The design starts from an 85-residue helical minibinder set against a pentapeptide repeat domain protein from Acaryochloridaceae. Structures and outcomes throughout are a model's predictions, not laboratory measurements.

Target: MRLLVYDQSRDHFALNSIHLDRGEAMMTVMNRDDFVAQYASGKRDFAGANLRGIALSEMDLSAVNFQDVYLAGADLESVDLGEANLQGSNLRGADLGGAFLQSANLKGADLRGANLMGADLREAELSDARLAAADYDRNTHFPTGFHPETAKMHLVS

Starting binder: MKKKSDEEKTREEFREARAETFVEFEDELEELKGLSKDELYKRAEELFVKYVKKYEKESGGPMPKEFVEEFGRMFKRQVDAVIEE

Folding the sequences together gives this model.
């Protein structure tokens, strides 16, 4: 693997955000300012919202309803999602490093490729969650009976 | 209304840039499902280099080594996740 080798290629290809015929072109992405304003106004139900790539690090979002939310690639470092509803959410590649997810509902959530190093998942509901290639370390806390090796997670030493 | 240190602001900016880059990279990977592992890693490496250069242009200096390593792990995780599908 050579992903950590810096290459000074002169390739000027820019990745355009080309949306395939999948659902992203059908849903408006909510930016951070709009989310924060709605949250500050008291809104707690964001089910189905498109929050792809949003930066919400260190926010207190405990008990928020994020059912079926698109959070792929979101910055959720050290966020408080304790007791949140994340059932069916798309968290592919999200950064949940150090996040508080105690008692969160993650049933059926897609966490493939997520960063979970240092996350607290004690008492979280992980049935049917997909966790392949997600990072964890010895500071990550899992619910009783959960086996990260069986879920094909990657231990970062 | 907390005042953030320069180091905290820099780290916050890096995390935001990383999240934006992930979104672009994920779209590319969706188009490339079915390609070989070698091709997927090659595409990830190309994007990684482009983003590091973009960061350095916008920040006015080199990307700190720690951020380069975190960013590289992100790209590797995404390719590995696609391969596991």
């Amino acid at each position: 693997m050579r992903l950590l080798v810096y290459d000074q290629s002169r390739d000027h290809f820019a990745l355009n955000s080309i949306h395939l015929d999948r659902g992203e072109a059908m849903m408006t992405v909510m930016n951070r300012d709009d989310f924060v304003a709605q949250y500050a106004s008291g809104k707690r139900d964001f089910a189905g919202a498109n929050l792809r790539g949003i930066a919400l690090s260190e926010m207190d979002l405990s008990a928020v309803n994020f059912q079926d939310v698109y959070l792929a690639g979101a910055d959720l470092e050290s966020v408080d999602l304790g007791e949140a509803n994340l059932q069916g959410s798309n968290l592919r590649g999200a950064d949940l490093g150090g996040a508080f997810l105690q008692s969160a509902n993650l049933k059926g959530a897609d966490l493939r490729g997520a960063n979970l190093m240092g996350a607290d998942l004690r008492e979280a509901e992980l049935s049917d969650a997909r966790l392949a290639a997600a990072d964890y370390d010895r500071n990550t806390h899992f619910p009783t009976g959960f086996h990260p090796e069986t879920a094909k997670m990657h231990l970062v030493s | 209304m907390k005042k953030k240190s320069d180091e905290e602001k820099t780290r916050e900016e890096f995390r935001e840039a990383r999240a934006e880059t992930f979104v672009e990279f994920e779209d590319e990977l969706e188009e490339l499902k079915g390609l070989s592992k070698d091709e997927l890693y090659k595409r990830a490496e190309e994007l990684f280099v482009k983003y590091v250069k973009k960061y350095e242009k916008e920040s006015g200096g080199p990307m700190p080594k720690e951020f380069v390593e975190e960013f590289g792990r992100m790209f590797k995780r995404q390719v590995d996740a696609v391969i596991e599908e």

The binder lays helices 1 and 3 across the target's loops. On helix 1, R15 and R18 form salt bridges with the acidic target residues D75, E77 and D95. A19 and F22 rest on a patch of target glycines and alanine (G53, A72, G73, G93), while V23, E26 and D27 meet target R52. On helix 3, R77 pairs with target D135, and both R77 and Q78 hydrogen-bond to the backbone of target G113. Near the binder's C-terminus, E84 pairs with target K152, and E85 with target R92 and R112.

## Mutant 1: A81V

A81, on binder helix 3, lies against target R112. With A81V, predicted affinity increases relative to the starting design, and the mutation is kept. Valine touches the same arginine, and its branched side chain probably covers more of that residue's hydrocarbon stem. The pose shifts, bringing binder R18 to target E77 and E84 away from target A132.

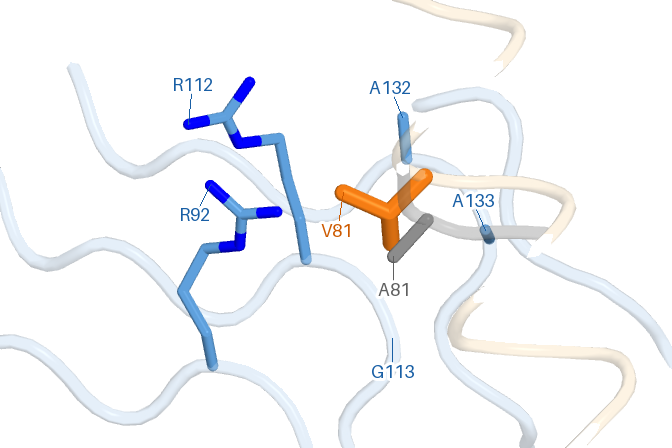
A81V beside target R112, with the old side chain gray, the new one orange and target residues blue. The close-ups each come from a single predicted structure, whose polar contacts are dashed; a bond that most other predictions lack is treated as absent in the text.

## Mutant 2: V23F

V23, on binder helix 1, contacts target R52. Modelled with the target, the V23F variant is seemingly a stronger binder and becomes the best design so far. The ring retains R52 and also reaches target G53 and A72, whose small size likely leaves room for an aromatic group. The gain comes despite lost salt bridges, including those from binder E26 and D27 to R52.

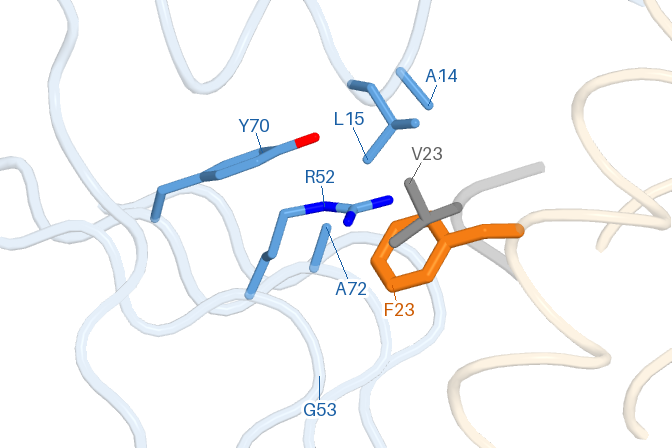
V23F with target R52, G53 and A72.

## Mutant 3: V81A

This mutation returns binder V81, which sits against target R112, to alanine. Per the model, binding moves downward, so valine stays. Alanine still touches R112, but the binder shifts, losing contacts that include F23 with target G53 and R73 with target V156. Valine is thus favored with either residue at position 23, plausibly because it fills the space better.

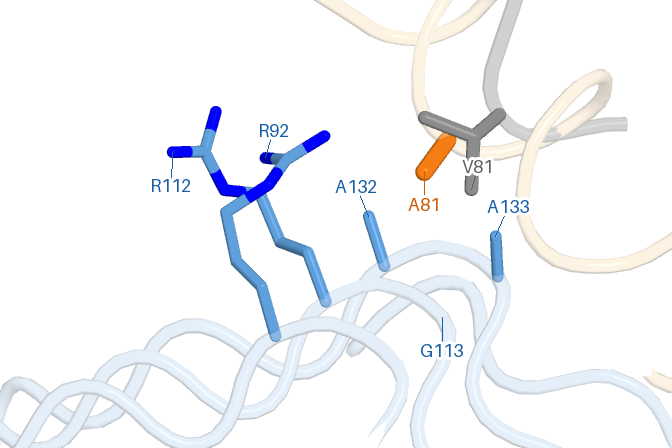
V81A near target R112 and G113.

## Mutant 4: F22Y

Binder F22 covers target A72, G73 and G93. With F22Y, predicted affinity roughly matches the best design so far, which retains phenylalanine. Tyrosine hydrogen-bonds to the backbone of target R92 but leaves A72, and binder Q78 loses its bond to target G113. These changes may offset one another.

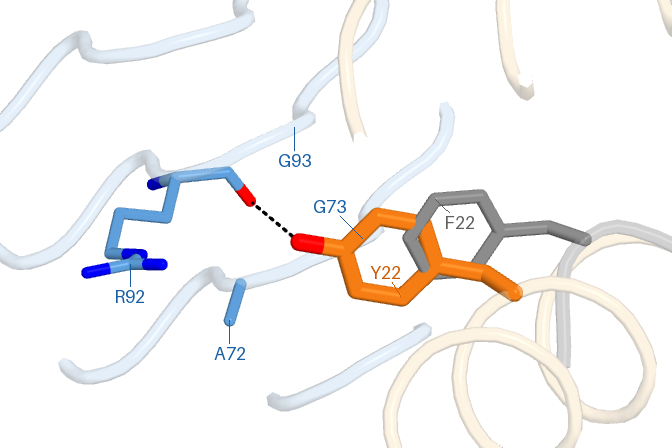
F22Y among target A72, G73, R92 and G93.

## Mutant 5: R43L

R43, on binder helix 2, has no stable contact with the target. The modelled R43L variant appears to bind more weakly and is dropped. Leucine makes no lasting contact either, and although the pose moves, the contacts do not explain the decline.

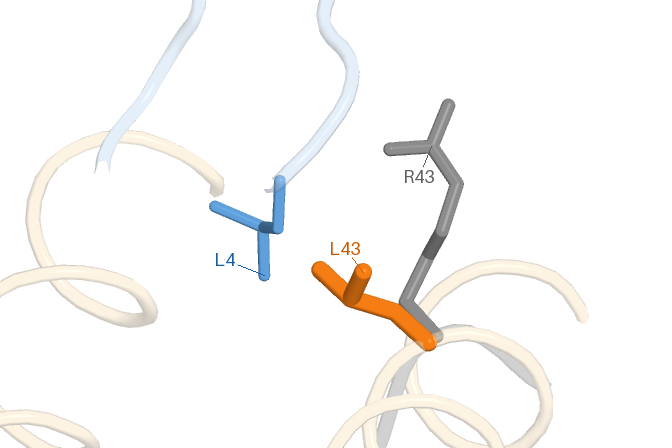
R43L near target L4, with the old binder overlaid on the new pose.

## Mutant 6: R18T

R18, on binder helix 1, forms salt bridges with target D75 and D95. Predicted binding falls sharply after R18T, and the mutant is discarded. The model can no longer place the binder with confidence. Short, uncharged threonine presumably cannot replace arginine's reach and charge at these aspartates.

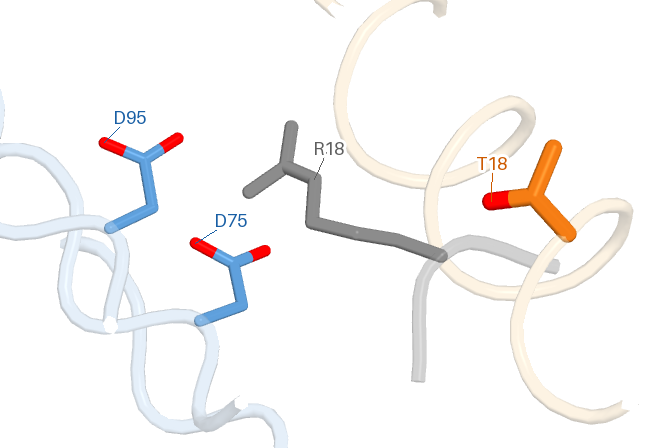
R18T with target D75 and D95, overlaid on the earlier design's pose.

## Mutant 7: E30Q and R77K

E30, on binder helix 1, makes no consistent target contact. Binder R77 pairs with target D135, hydrogen-bonds to the G113 backbone and lies against A114 and N115. With both mutations, predicted affinity decreases greatly, and neither is kept. No reliable pose emerges. Lysine preserves the charge but lacks arginine's flat, multiply hydrogen-bonding head, making R77K the likelier cause, although the mutations are not tested separately.

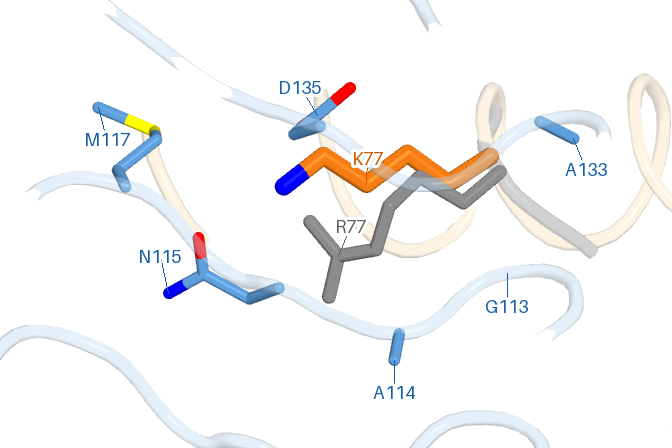
R77K near target G113, N115 and D135, overlaid on the earlier design's pose.

## Mutant 8: F48M

F48, on binder helix 2, does not engage the target. The modelled F48M variant seems no different as a binder and is not adopted. Methionine also stays out of the interface. Binder R73 leaves target V156 and Q78 loses its bond to target G113, at no evident cost.

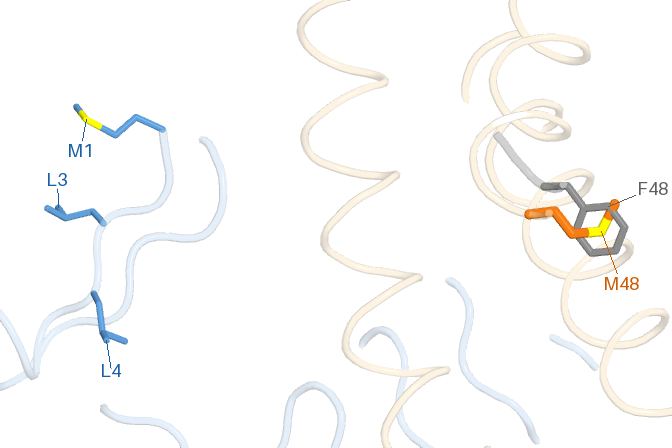
F48M with target M1, L3 and L4.

## Mutant 9: E70Q

E70, on binder helix 3, has no regular partner on the target. Per the model, binding after E70Q moves neither up nor down, and glutamate remains. Glutamine finds no partner either, suggesting that the negative charge here matters little.

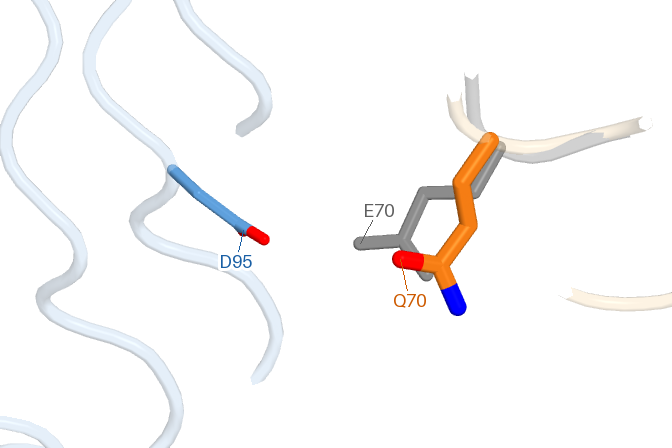
E70Q near target D95.

## Mutant 10: R73Q

R73, on binder helix 3, rests against target V156. With R73Q, predicted affinity drops far below the best design so far, so arginine stays. In the shifted pose, glutamine only grazes target M117. Losing V156 cannot readily explain this, since F48M tolerates the same loss. Arginine's length or charge may matter in ways the contacts do not show.

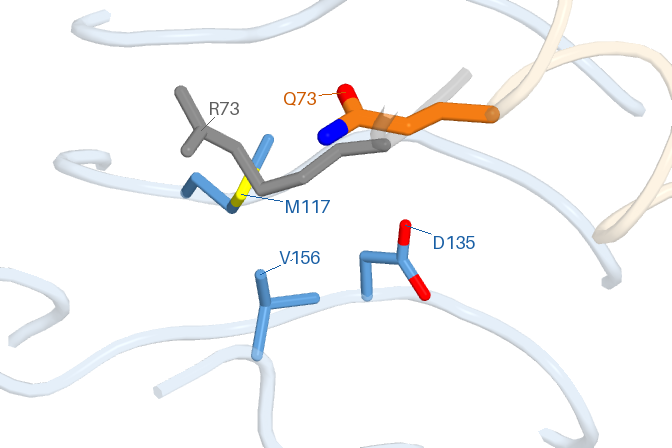
R73Q with target M117, D135 and V156.

## Mutant 11: G72A

G72, on binder helix 3, makes no lasting target contact. The modelled G72A variant binds about as well and is not kept. Alanine generally suits helices better than glycine, but its methyl group adds no contact here.

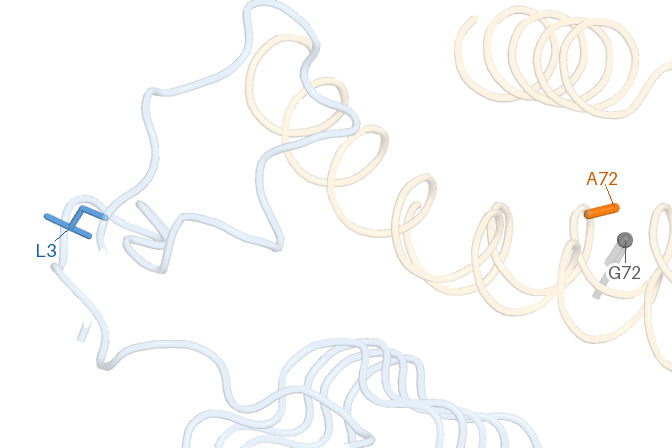
G72A near target L3.

## Mutant 12: E69D

E69, also on binder helix 3, lacks a steady target partner. Predicted binding stays level after E69D, and glutamate is retained. Aspartate carries the same charge on a shorter side chain and likewise leaves the target unengaged.

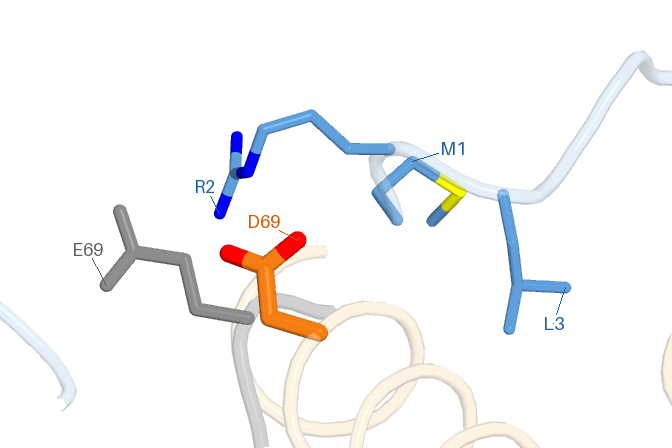
E69D with target M1, R2 and L3.

## Mutant 13: E70R

This mutation reverses the charge of the unpaired binder E70. Predicted affinity is comparable to the best design so far, which stands. Arginine forms salt bridges with target E77 and D95, and binder R18 gains a hydrogen bond to the target G93 backbone. However, binder R73 and Q78 lose their contacts with target V156 and G113. The new bridges may add little where the binder already supplies positive charge.

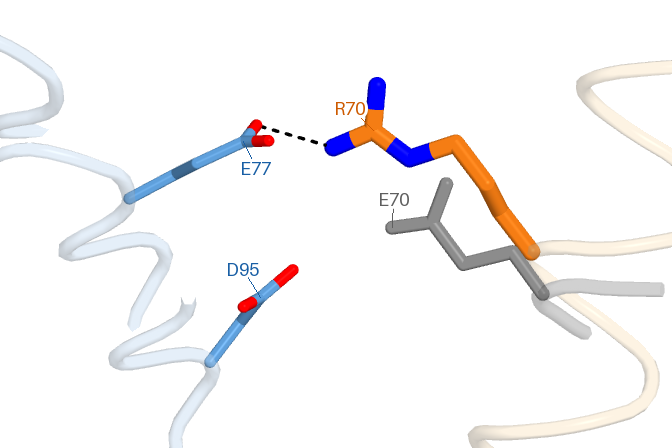
E70R with target E77 and D95.

## Mutant 14: E45I

E45, on binder helix 2, lies away from the target. The modelled E45I variant is seemingly neither stronger nor weaker and is set aside. Isoleucine has no target surface to cover, and binder Q78 again loses its bond to target G113 without apparent penalty.

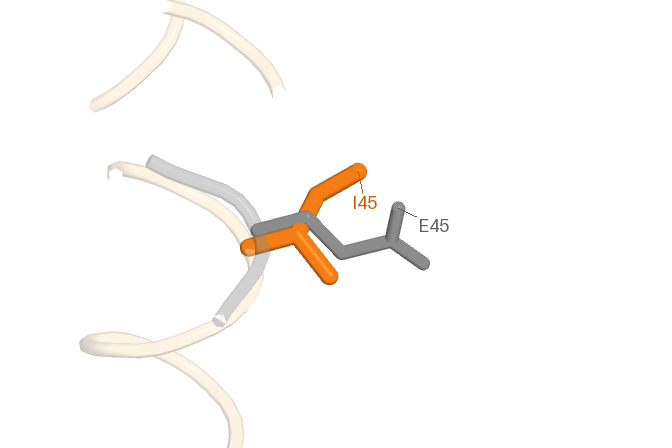
E45I, with the old binder overlaid on the new pose and no target residue close enough to draw.

## Mutant 15: R15K and A19I

On binder helix 1, R15 forms salt bridges with target D75 and E77, and A19 touches target G53. Per the model, binding moves upward after the paired mutations, and both are carried forward. Lysine keeps the bridges and adds a hydrogen bond to target S57, while isoleucine may cover G53 more fully. Their contributions cannot be separated. Elsewhere, binder F22 leaves target A72, R77 leaves target A114, and Q78 loses its bond to target G113.

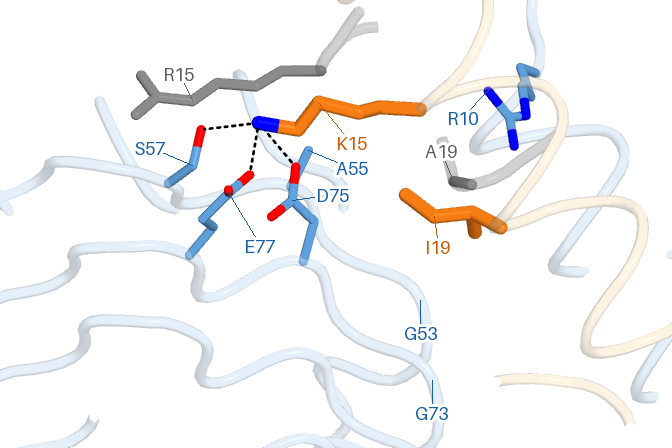
R15K and A19I with target G53, S57, D75 and E77.

## Mutant 16: D38E

D38, on binder helix 2, is remote from the target. With D38E, predicted affinity is essentially unchanged, and the mutation is not kept. The longer acid also makes no contact, and a hydrogen bond from binder D80 to target H154 disappears with little effect.

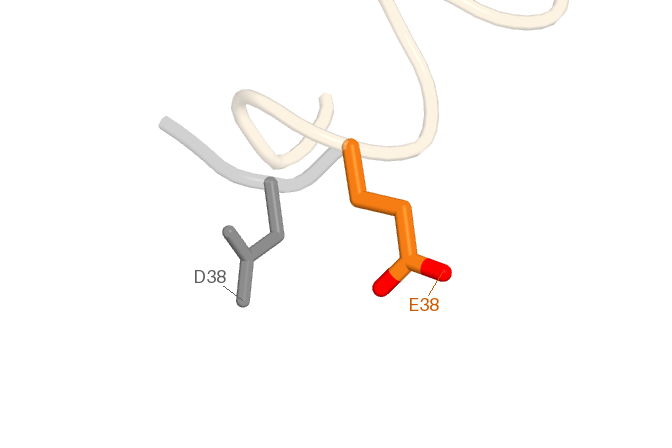
D38E, with no target residue close enough to draw.

## Mutant 17: D27E and E70K

Binder D27 only brushes target S17, and binder E70 has no stable partner. The modelled double mutant seems to bind much like the best design so far, and neither mutation is adopted. E27 makes no steady contact. K70 pairs with target E77 while binder R11 loses its bridge to that residue, and binder R18 trades its bridge to target D95 for backbone bonds to target G73 and A74. Contacts appear to be redistributed without net gain.

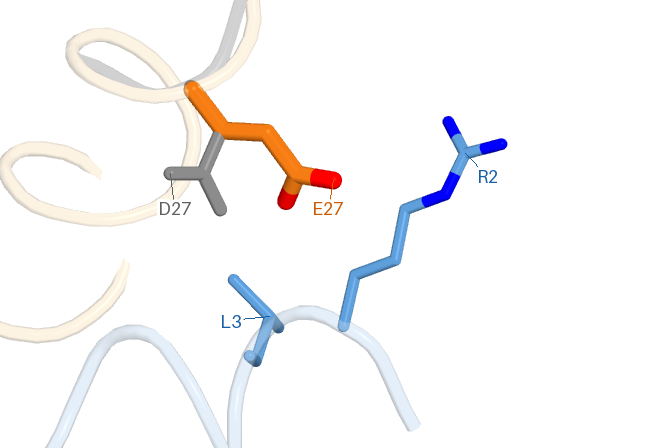
D27E near target R2 and L3, with the old binder overlaid on the new pose.

## The resulting design

The best design overall is mutant 15, carrying R15K, A19I, V23F and A81V. Its interface is modelled with confidence, and it is predicted to bind far better than the starting design.

Final binder: MKKKSDEEKTREEFKEARIETFFEFEDELEELKGLSKDELYKRAEELFVKYVKKYEKESGGPMPKEFVEEFGRMFKRQVDVVIEE

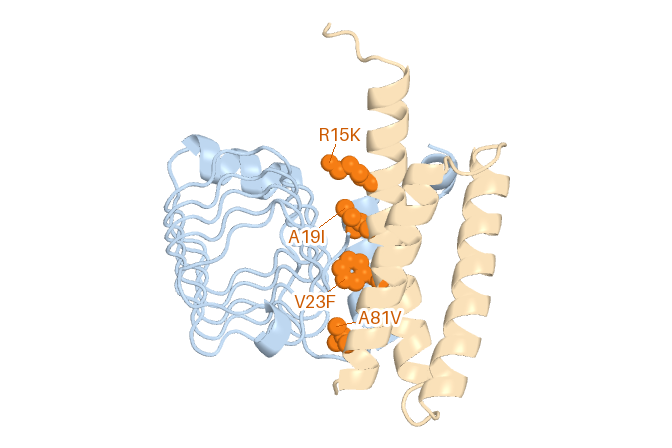
The final complex, with the target pale blue, the binder pale orange and side chains differing from the start as orange spheres.

The predictions favor nonpolar bulk on the target's small residues, flanked by complementary charges. Aromatic rings at binder positions 22 and 23 cover the patch formed by target G53, A72, G73 and G93, and valine at 81 suits target R112. Isoleucine at 19 also fits, though it is supported only together with K15.

Long, positive side chains at binder positions 11, 15 and 18 meet target D75, E77 and D95, while R77 meets target D135 and the G113 backbone. Acidic binder residues E26, E84 and E85 answer target R52, K152, R92 and R112.

The predictions argue against replacing binder R18 or R73 with shorter neutral residues, shrinking V81 to alanine, combining R77K with E30Q, or placing leucine at 43. Extra salt bridges from position 70 bring no predicted gain, and the other changes outside the interface offer little.